Minibinder design against a Myxococcota YceI-like protein

The target is a lipid/polyisoprenoid-binding YceI-like domain-containing protein from Myxococcota.

Target sequence: MSERDTHRIRVFTFKAGLLSRIAHDLRLQVQQFTIARTGDEVVAEIEAQSIIVDGVMNGTRFDANGLGPRDRTKIAETIRGEILNTRAHPKIVFQGSLSAGKGVGARIRVDGVLKLVGVRKPLSLVAVHERDRVRGSVTLVPSEFGIRPYKALAGAIRLQDRVRVDFDLDAAALDL

Starting binder: GDDDEEEVPVRVLYKNRNGRSLSVPPDVRVRRDDDDDDDDDDDERRTRRILRAIERARREAERLLDRQ

All structures and binding effects here are computed and would need experimental confirmation.

The first variant carries L13->E/N16->Q/S21->A. Binder L13 pairs its backbone with target I35 and packs against target H7, F33, I35, L169, A173 and L174, while N16 and S21 only graze the target. Following these mutations, the complex is predicted to be less stable. No reliable pose emerges, possibly because E13 brings charge into a largely hydrophobic patch.

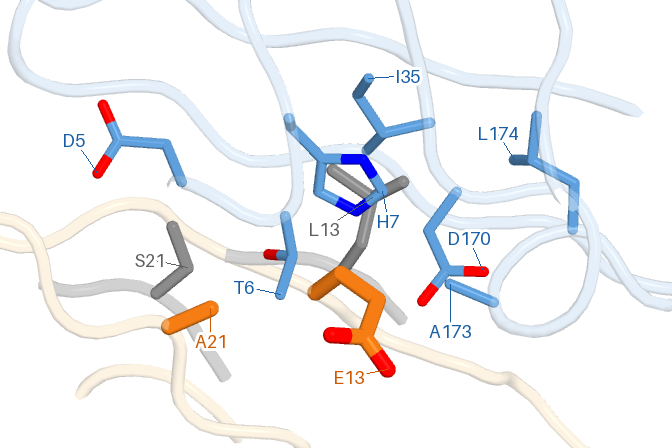
L13->E/S21->A near target H7, I35, A173 and L174, with old side chains gray, new ones orange and target residues blue. In every panel, a dashed line is a polar contact in that particular model; the description keeps to bonds found in a majority of the models.

S21->T/L22->A changes two second-strand residues that brush target H7. The computed call is no real difference. The pose is uncertain, so contacts offer no explanation, and the starting design stays the current lead.

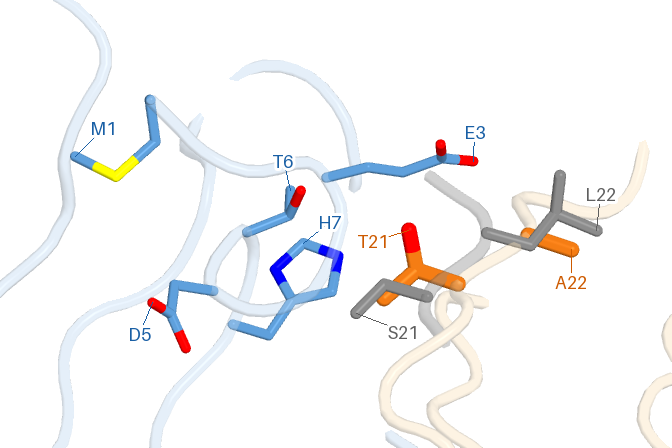
S21->T/L22->A near target D5, T6 and H7.

The binder is next altered by K15->Q/N18->E/S23->T. K15 hydrogen-bonds to the backbones of target H7 and F33 and packs on F33; the other two make little or no contact. The modelled grip tightens, making this the current lead. Q15 keeps those interactions and adds packing on target D5 and H7. E18 and T23 make no steady contact, so glutamine is the likeliest contributor, though it is not isolated.

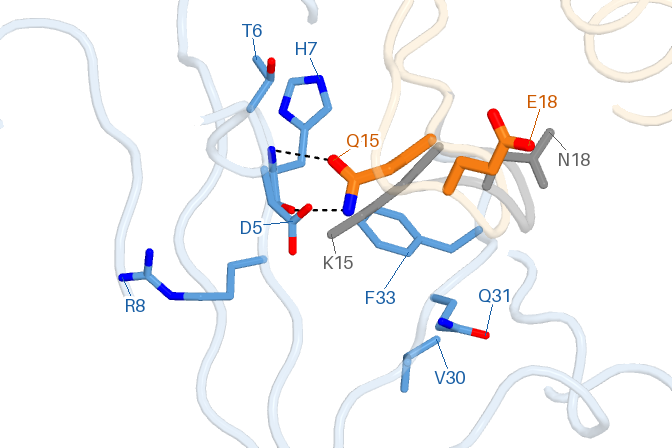
K15->Q/N18->E with target D5, H7 and F33.

In R11->T/D27->T/D43->R, only R11 is at the interface, pairing with the backbone of target R37 and lying against L174 and D175. Against the current lead, this is predicted to be a better binder, and it is kept. T11 retains the backbone pairing and binder S21 gains a hydrogen bond to target H7, but some packing is lost, so the cause is unclear.

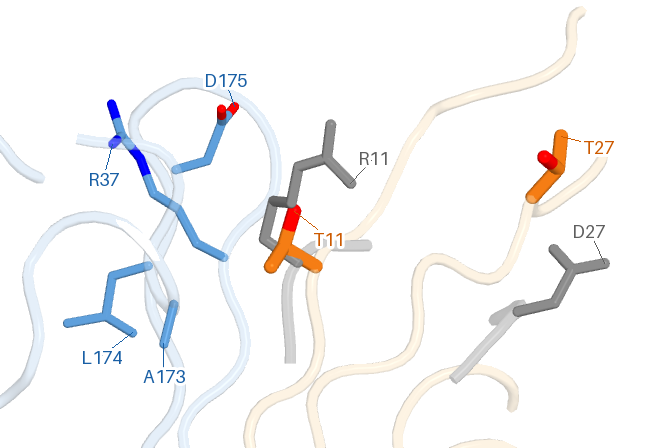
R11->T/D27->T with target R37, L174 and D175.

V28->I/D33->R/L51->R changes two noncontacting residues and helix residue L51, which grazes target V43. Predicted affinity rises, and all three mutations carry forward. None makes a steady contact in this model, but binder I50 now packs on target T38, and E55 no longer sits near target E45 or K91. Less repulsion from E45 may help, despite the lost salt bridge to K91.

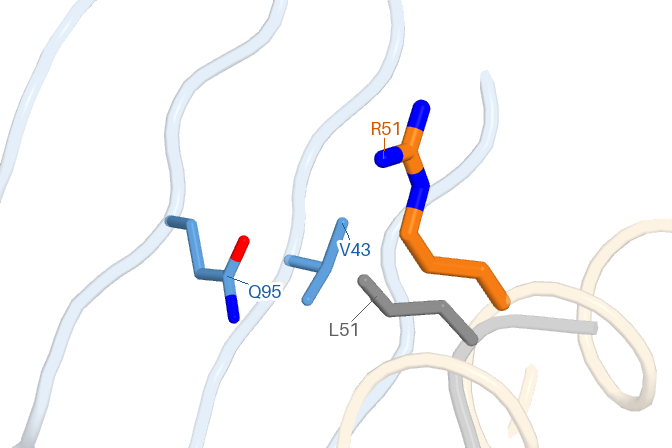
L51->R near target V43 and Q95.

T11->Y/R17->H/T23->V follows. In the current lead's model, T11 lies on target L174 and D175, loop residue R17 packs on target Q31, Q32 and S50 and hydrogen-bonds to Q32, and T23 bonds to the backbone of target A173. Modelling suggests much poorer binding. Y11 keeps its contacts, but H17 makes only a backbone bond to target Q31 and V23 trades its hydrogen bond for packing. These polar losses are a plausible cause.

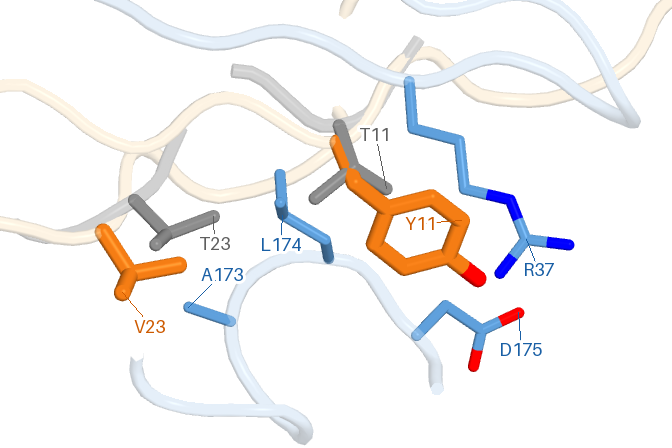
T11->Y/T23->V with target R37, A173, L174 and D175.

V10->S/T11->M/L13->S alters the first strand, where V10 rests on target T38, T11 on L174 and D175, and L13 on H7 and L174. The resulting complex is predicted to be far less stable. Backbone pairing survives and S13 hydrogen-bonds to target H7, but the packing on T38 and L174 goes. The serines probably leave too much nonpolar surface uncovered.

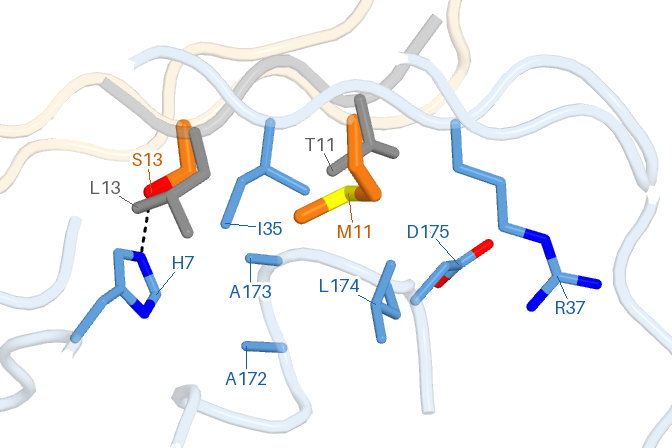
L13->S/T11->M with target H7, I35, R37 and L174.

T47->I changes a single helix residue that only skims target Q95. The computed call is better, and this becomes the current lead. I47 packs on Q95, while binder R46, I50 and R51 gain packing on target E41, V43 and V93, respectively. The larger nonpolar side chain seems to seat the helix more snugly on the target's sheet.

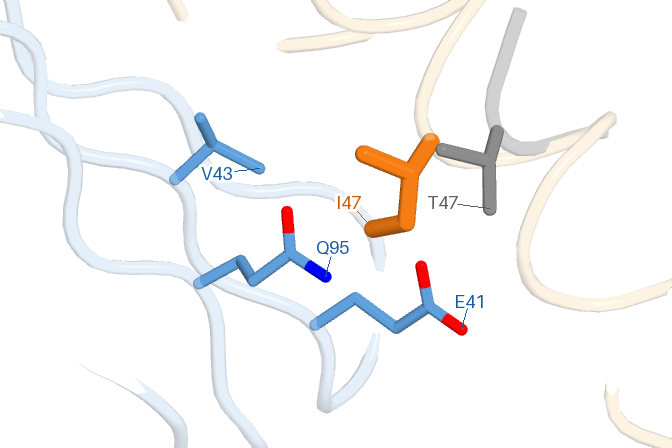
T47->I with target E41, V43 and Q95.

R45->E reverses a helix charge that has no steady target contact. The modelled grip stays about as it was, and the mutation is not kept. E45 of the binder is also out of contact, which likely explains the indifference.

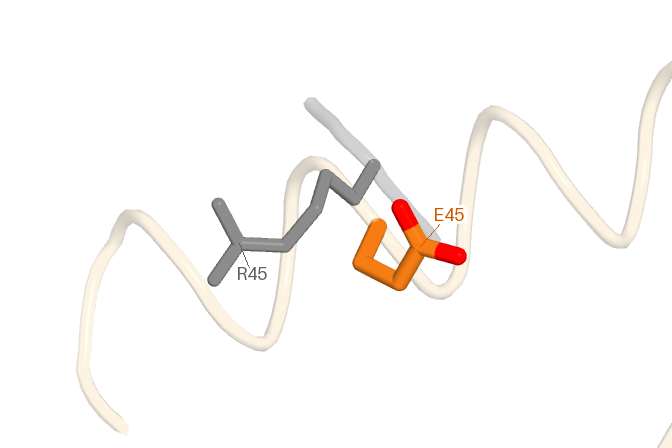
R45->E, with no target residue close enough to draw.

L13->T/I50->V/R51->F replaces L13, here touching target H7, I35, A173 and L174; I50, on target T38 and V43; and R51, now salt-bridged to target E45. The variant is predicted to bind more poorly than the current lead. T13 loses packing on I35 and L174, V50 hardly reaches T38, and F51 packs on V43 and E45 without a salt bridge. Any of these losses could matter.

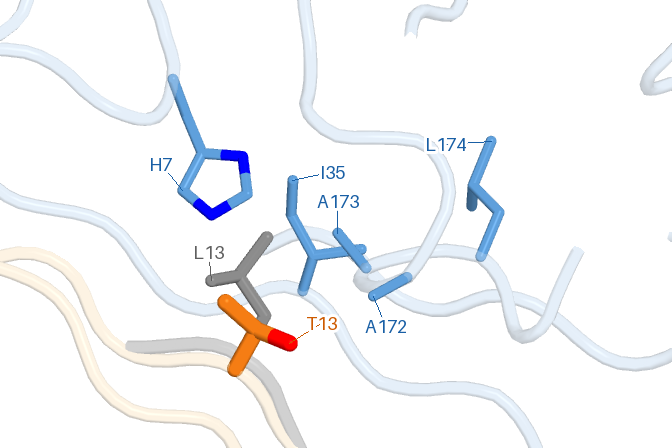
L13->T with target H7, I35, A173 and L174.

T11->E/Q15->M/R51->E replaces residues that bond to target D175, the H7 backbone and E45, respectively. Predicted affinity falls sharply. E11 and E51 each sit beside a target acid, and M15 loses its contacts with target H7. Charge repulsion and the missing polar bonds probably combine.

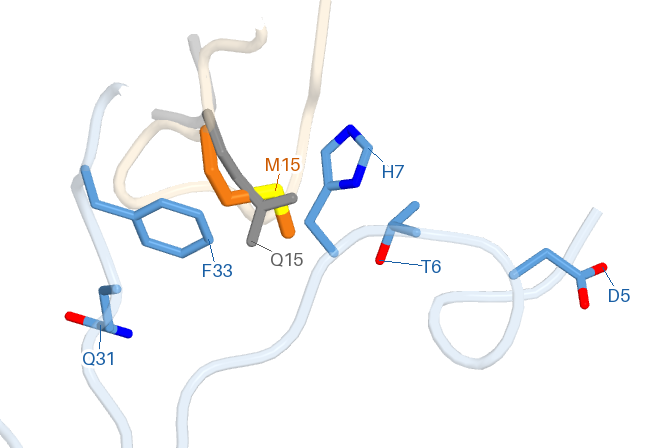
Q15->M with target H7 and F33.

L13->W/I47->R swaps the leucine in the hydrophobic patch and the isoleucine on target Q95. Modelling suggests much weaker binding. W13 touches target F33 but loses packing on I35 and L174, R47 only brushes Q95, and binder R51 loses its salt bridge. The bulky ring may fit poorly, though R47 could equally unsettle the helix.

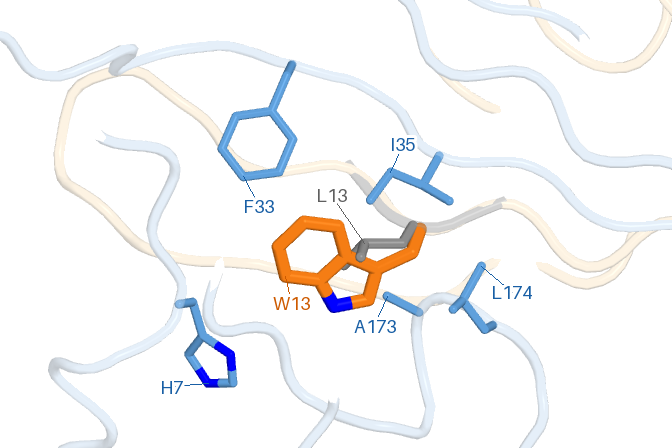
L13->W with target H7, F33, I35 and L174.

Q15->L/R51->L/I54->H removes the side chains bonding to target H7 and E45, plus I54, which packs across target T34, A36, V43 and E45. The complex is predicted to be much less stable. No dependable pose is found, perhaps because strand and helix lose anchors together.

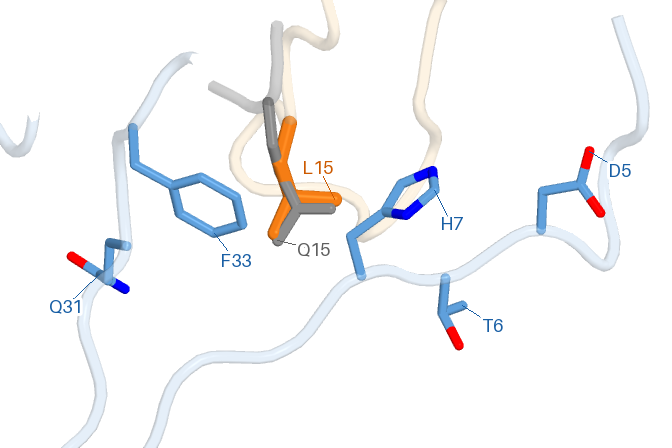
Q15->L near target H7 and F33.

In V8->Y/T11->H/S21->V, V8 grazes target T38, T11 hydrogen-bonds to target D175, and S21 grazes target T6 and H7. The computed call is far worse. V21 adds packing on target D5 and H7, but H11 lacks the D175 bond and binder Y14 loses its hold on target Q32. The added packing apparently cannot compensate.

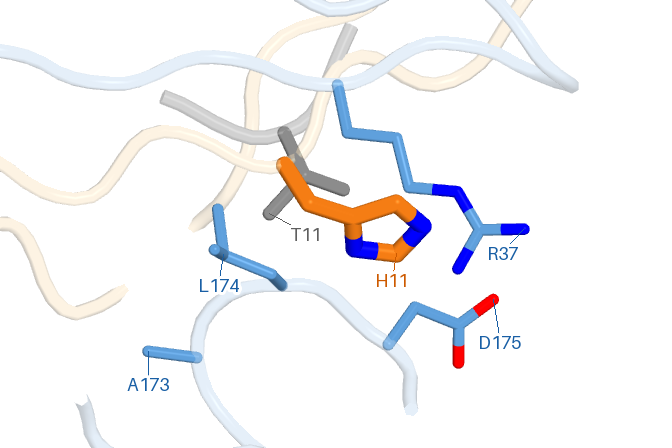
T11->H with target R37, L174 and D175.

The binder is altered by Q15->D alone, at the residue that packs on target H7 and F33 and bonds to their backbones. Its modelled grip loosens greatly, with no trustworthy pose. Aspartate is shorter than glutamine or lysine and cannot donate a side-chain hydrogen bond, and target D5 may repel it.

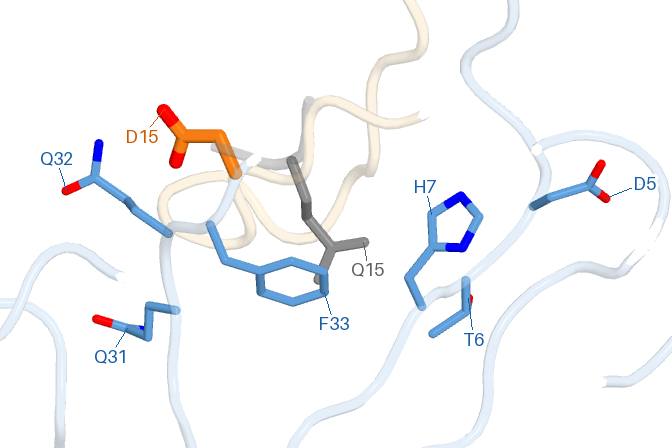
Q15->D near target D5, H7 and F33.

R17->H/E18->P/R51->K changes the arginine on target Q31, Q32 and S50, its noncontacting neighbour, and the arginine paired with target E45. Against the current lead, a much poorer binder is predicted. H17 makes only a backbone bond to Q31, P18 packs on Q31, and K51 touches target V43 without bridging to E45. Arginine's reach may matter at both sites.

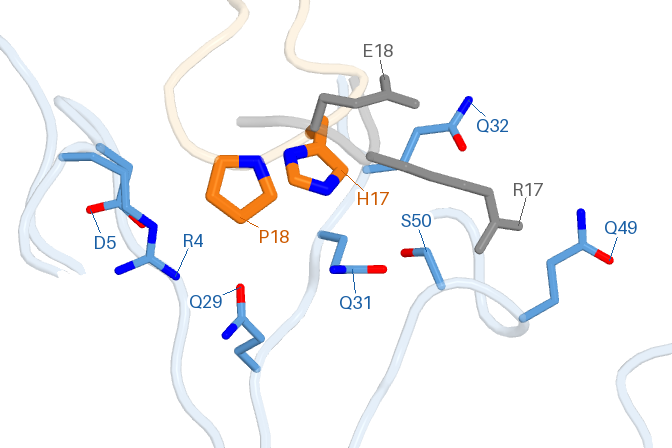
R17->H/E18->P with target Q31, Q32 and S50.

V8->R/P26->E changes a residue at the fringe of target T38 and a noncontacting second-strand proline. Predicted affinity is gained, and this becomes the current lead. R8 still only grazes T38 and E26 makes no steady contact, so the interface does not explain the gain.

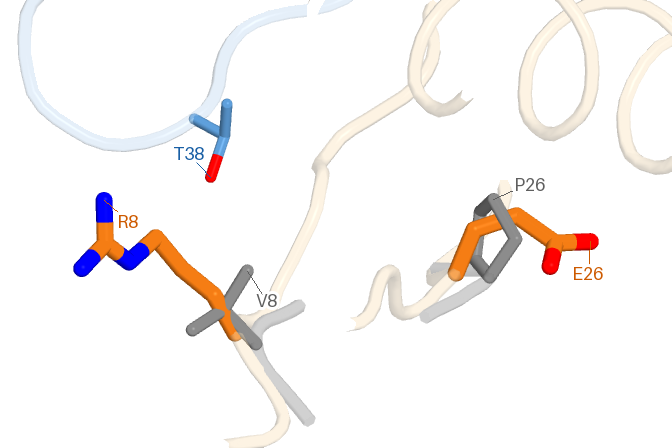
V8->R/P26->E with target T38.

In Y14->E/R17->L/E60->D, Y14 and R17 both pack on and hydrogen-bond to target Q32, while E60 is out of contact. Modelling suggests poorer binding. E14 bonds to target T34 instead, and L17 keeps the packing on target Q31, Q32 and S50 but none of the hydrogen bonds. Losing both bonds to Q32 is the likely cost.

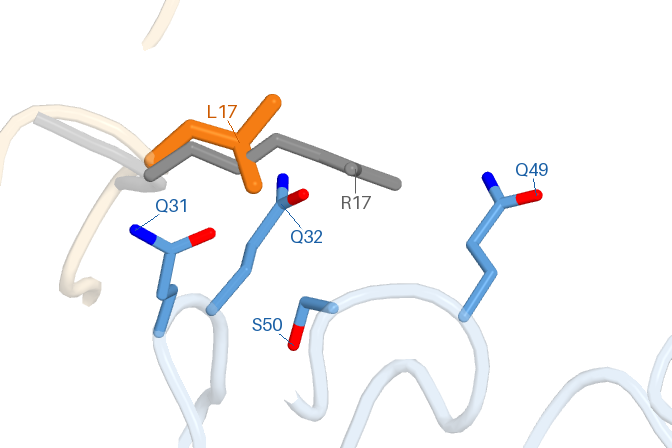
R17->L with target Q31, Q32 and S50.

The best design overall is the lead made by V8->R/P26->E, which also carries R11->T/K15->Q/N18->E/S23->T/D27->T/V28->I/D33->R/D43->R/T47->I/L51->R. It has a confidently modelled interface and is predicted to bind far better than the start.

Final binder: GDDDEEERPVTVLYQNREGRSLTVPETIRVRRRDDDDDDDDDRERRIRRIRRAIERARREAERLLDRQ

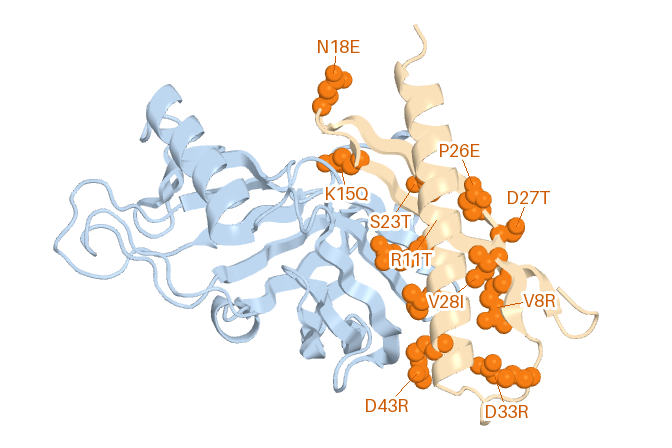
The whole final complex, with the target pale blue, the binder pale orange and side chains that differ from the start as orange spheres.

The predictions favor a binder strand paired with the backbone of target F33, I35 and R37. Along it, they favor a small hydroxyl at 11 for target D175, leucine at 13 for target H7, A173 and L174, and a long hydrogen-bond donor such as glutamine at 15. Binder Y14 and R17 supply packing and hydrogen bonds at target Q32. On the helix, they favor isoleucines at 47, 50 and 54 against the target's sheet, with R46 and R51 facing target E41 and E45.

They disfavor acids at binder positions 11, 15 and 51, small, charged or very bulky replacements for L13, and loss of either R17 or R51. Most of these preferences are inferred from combined mutations; the gain from T47->I and the large loss from Q15->D are the ones seen in isolation.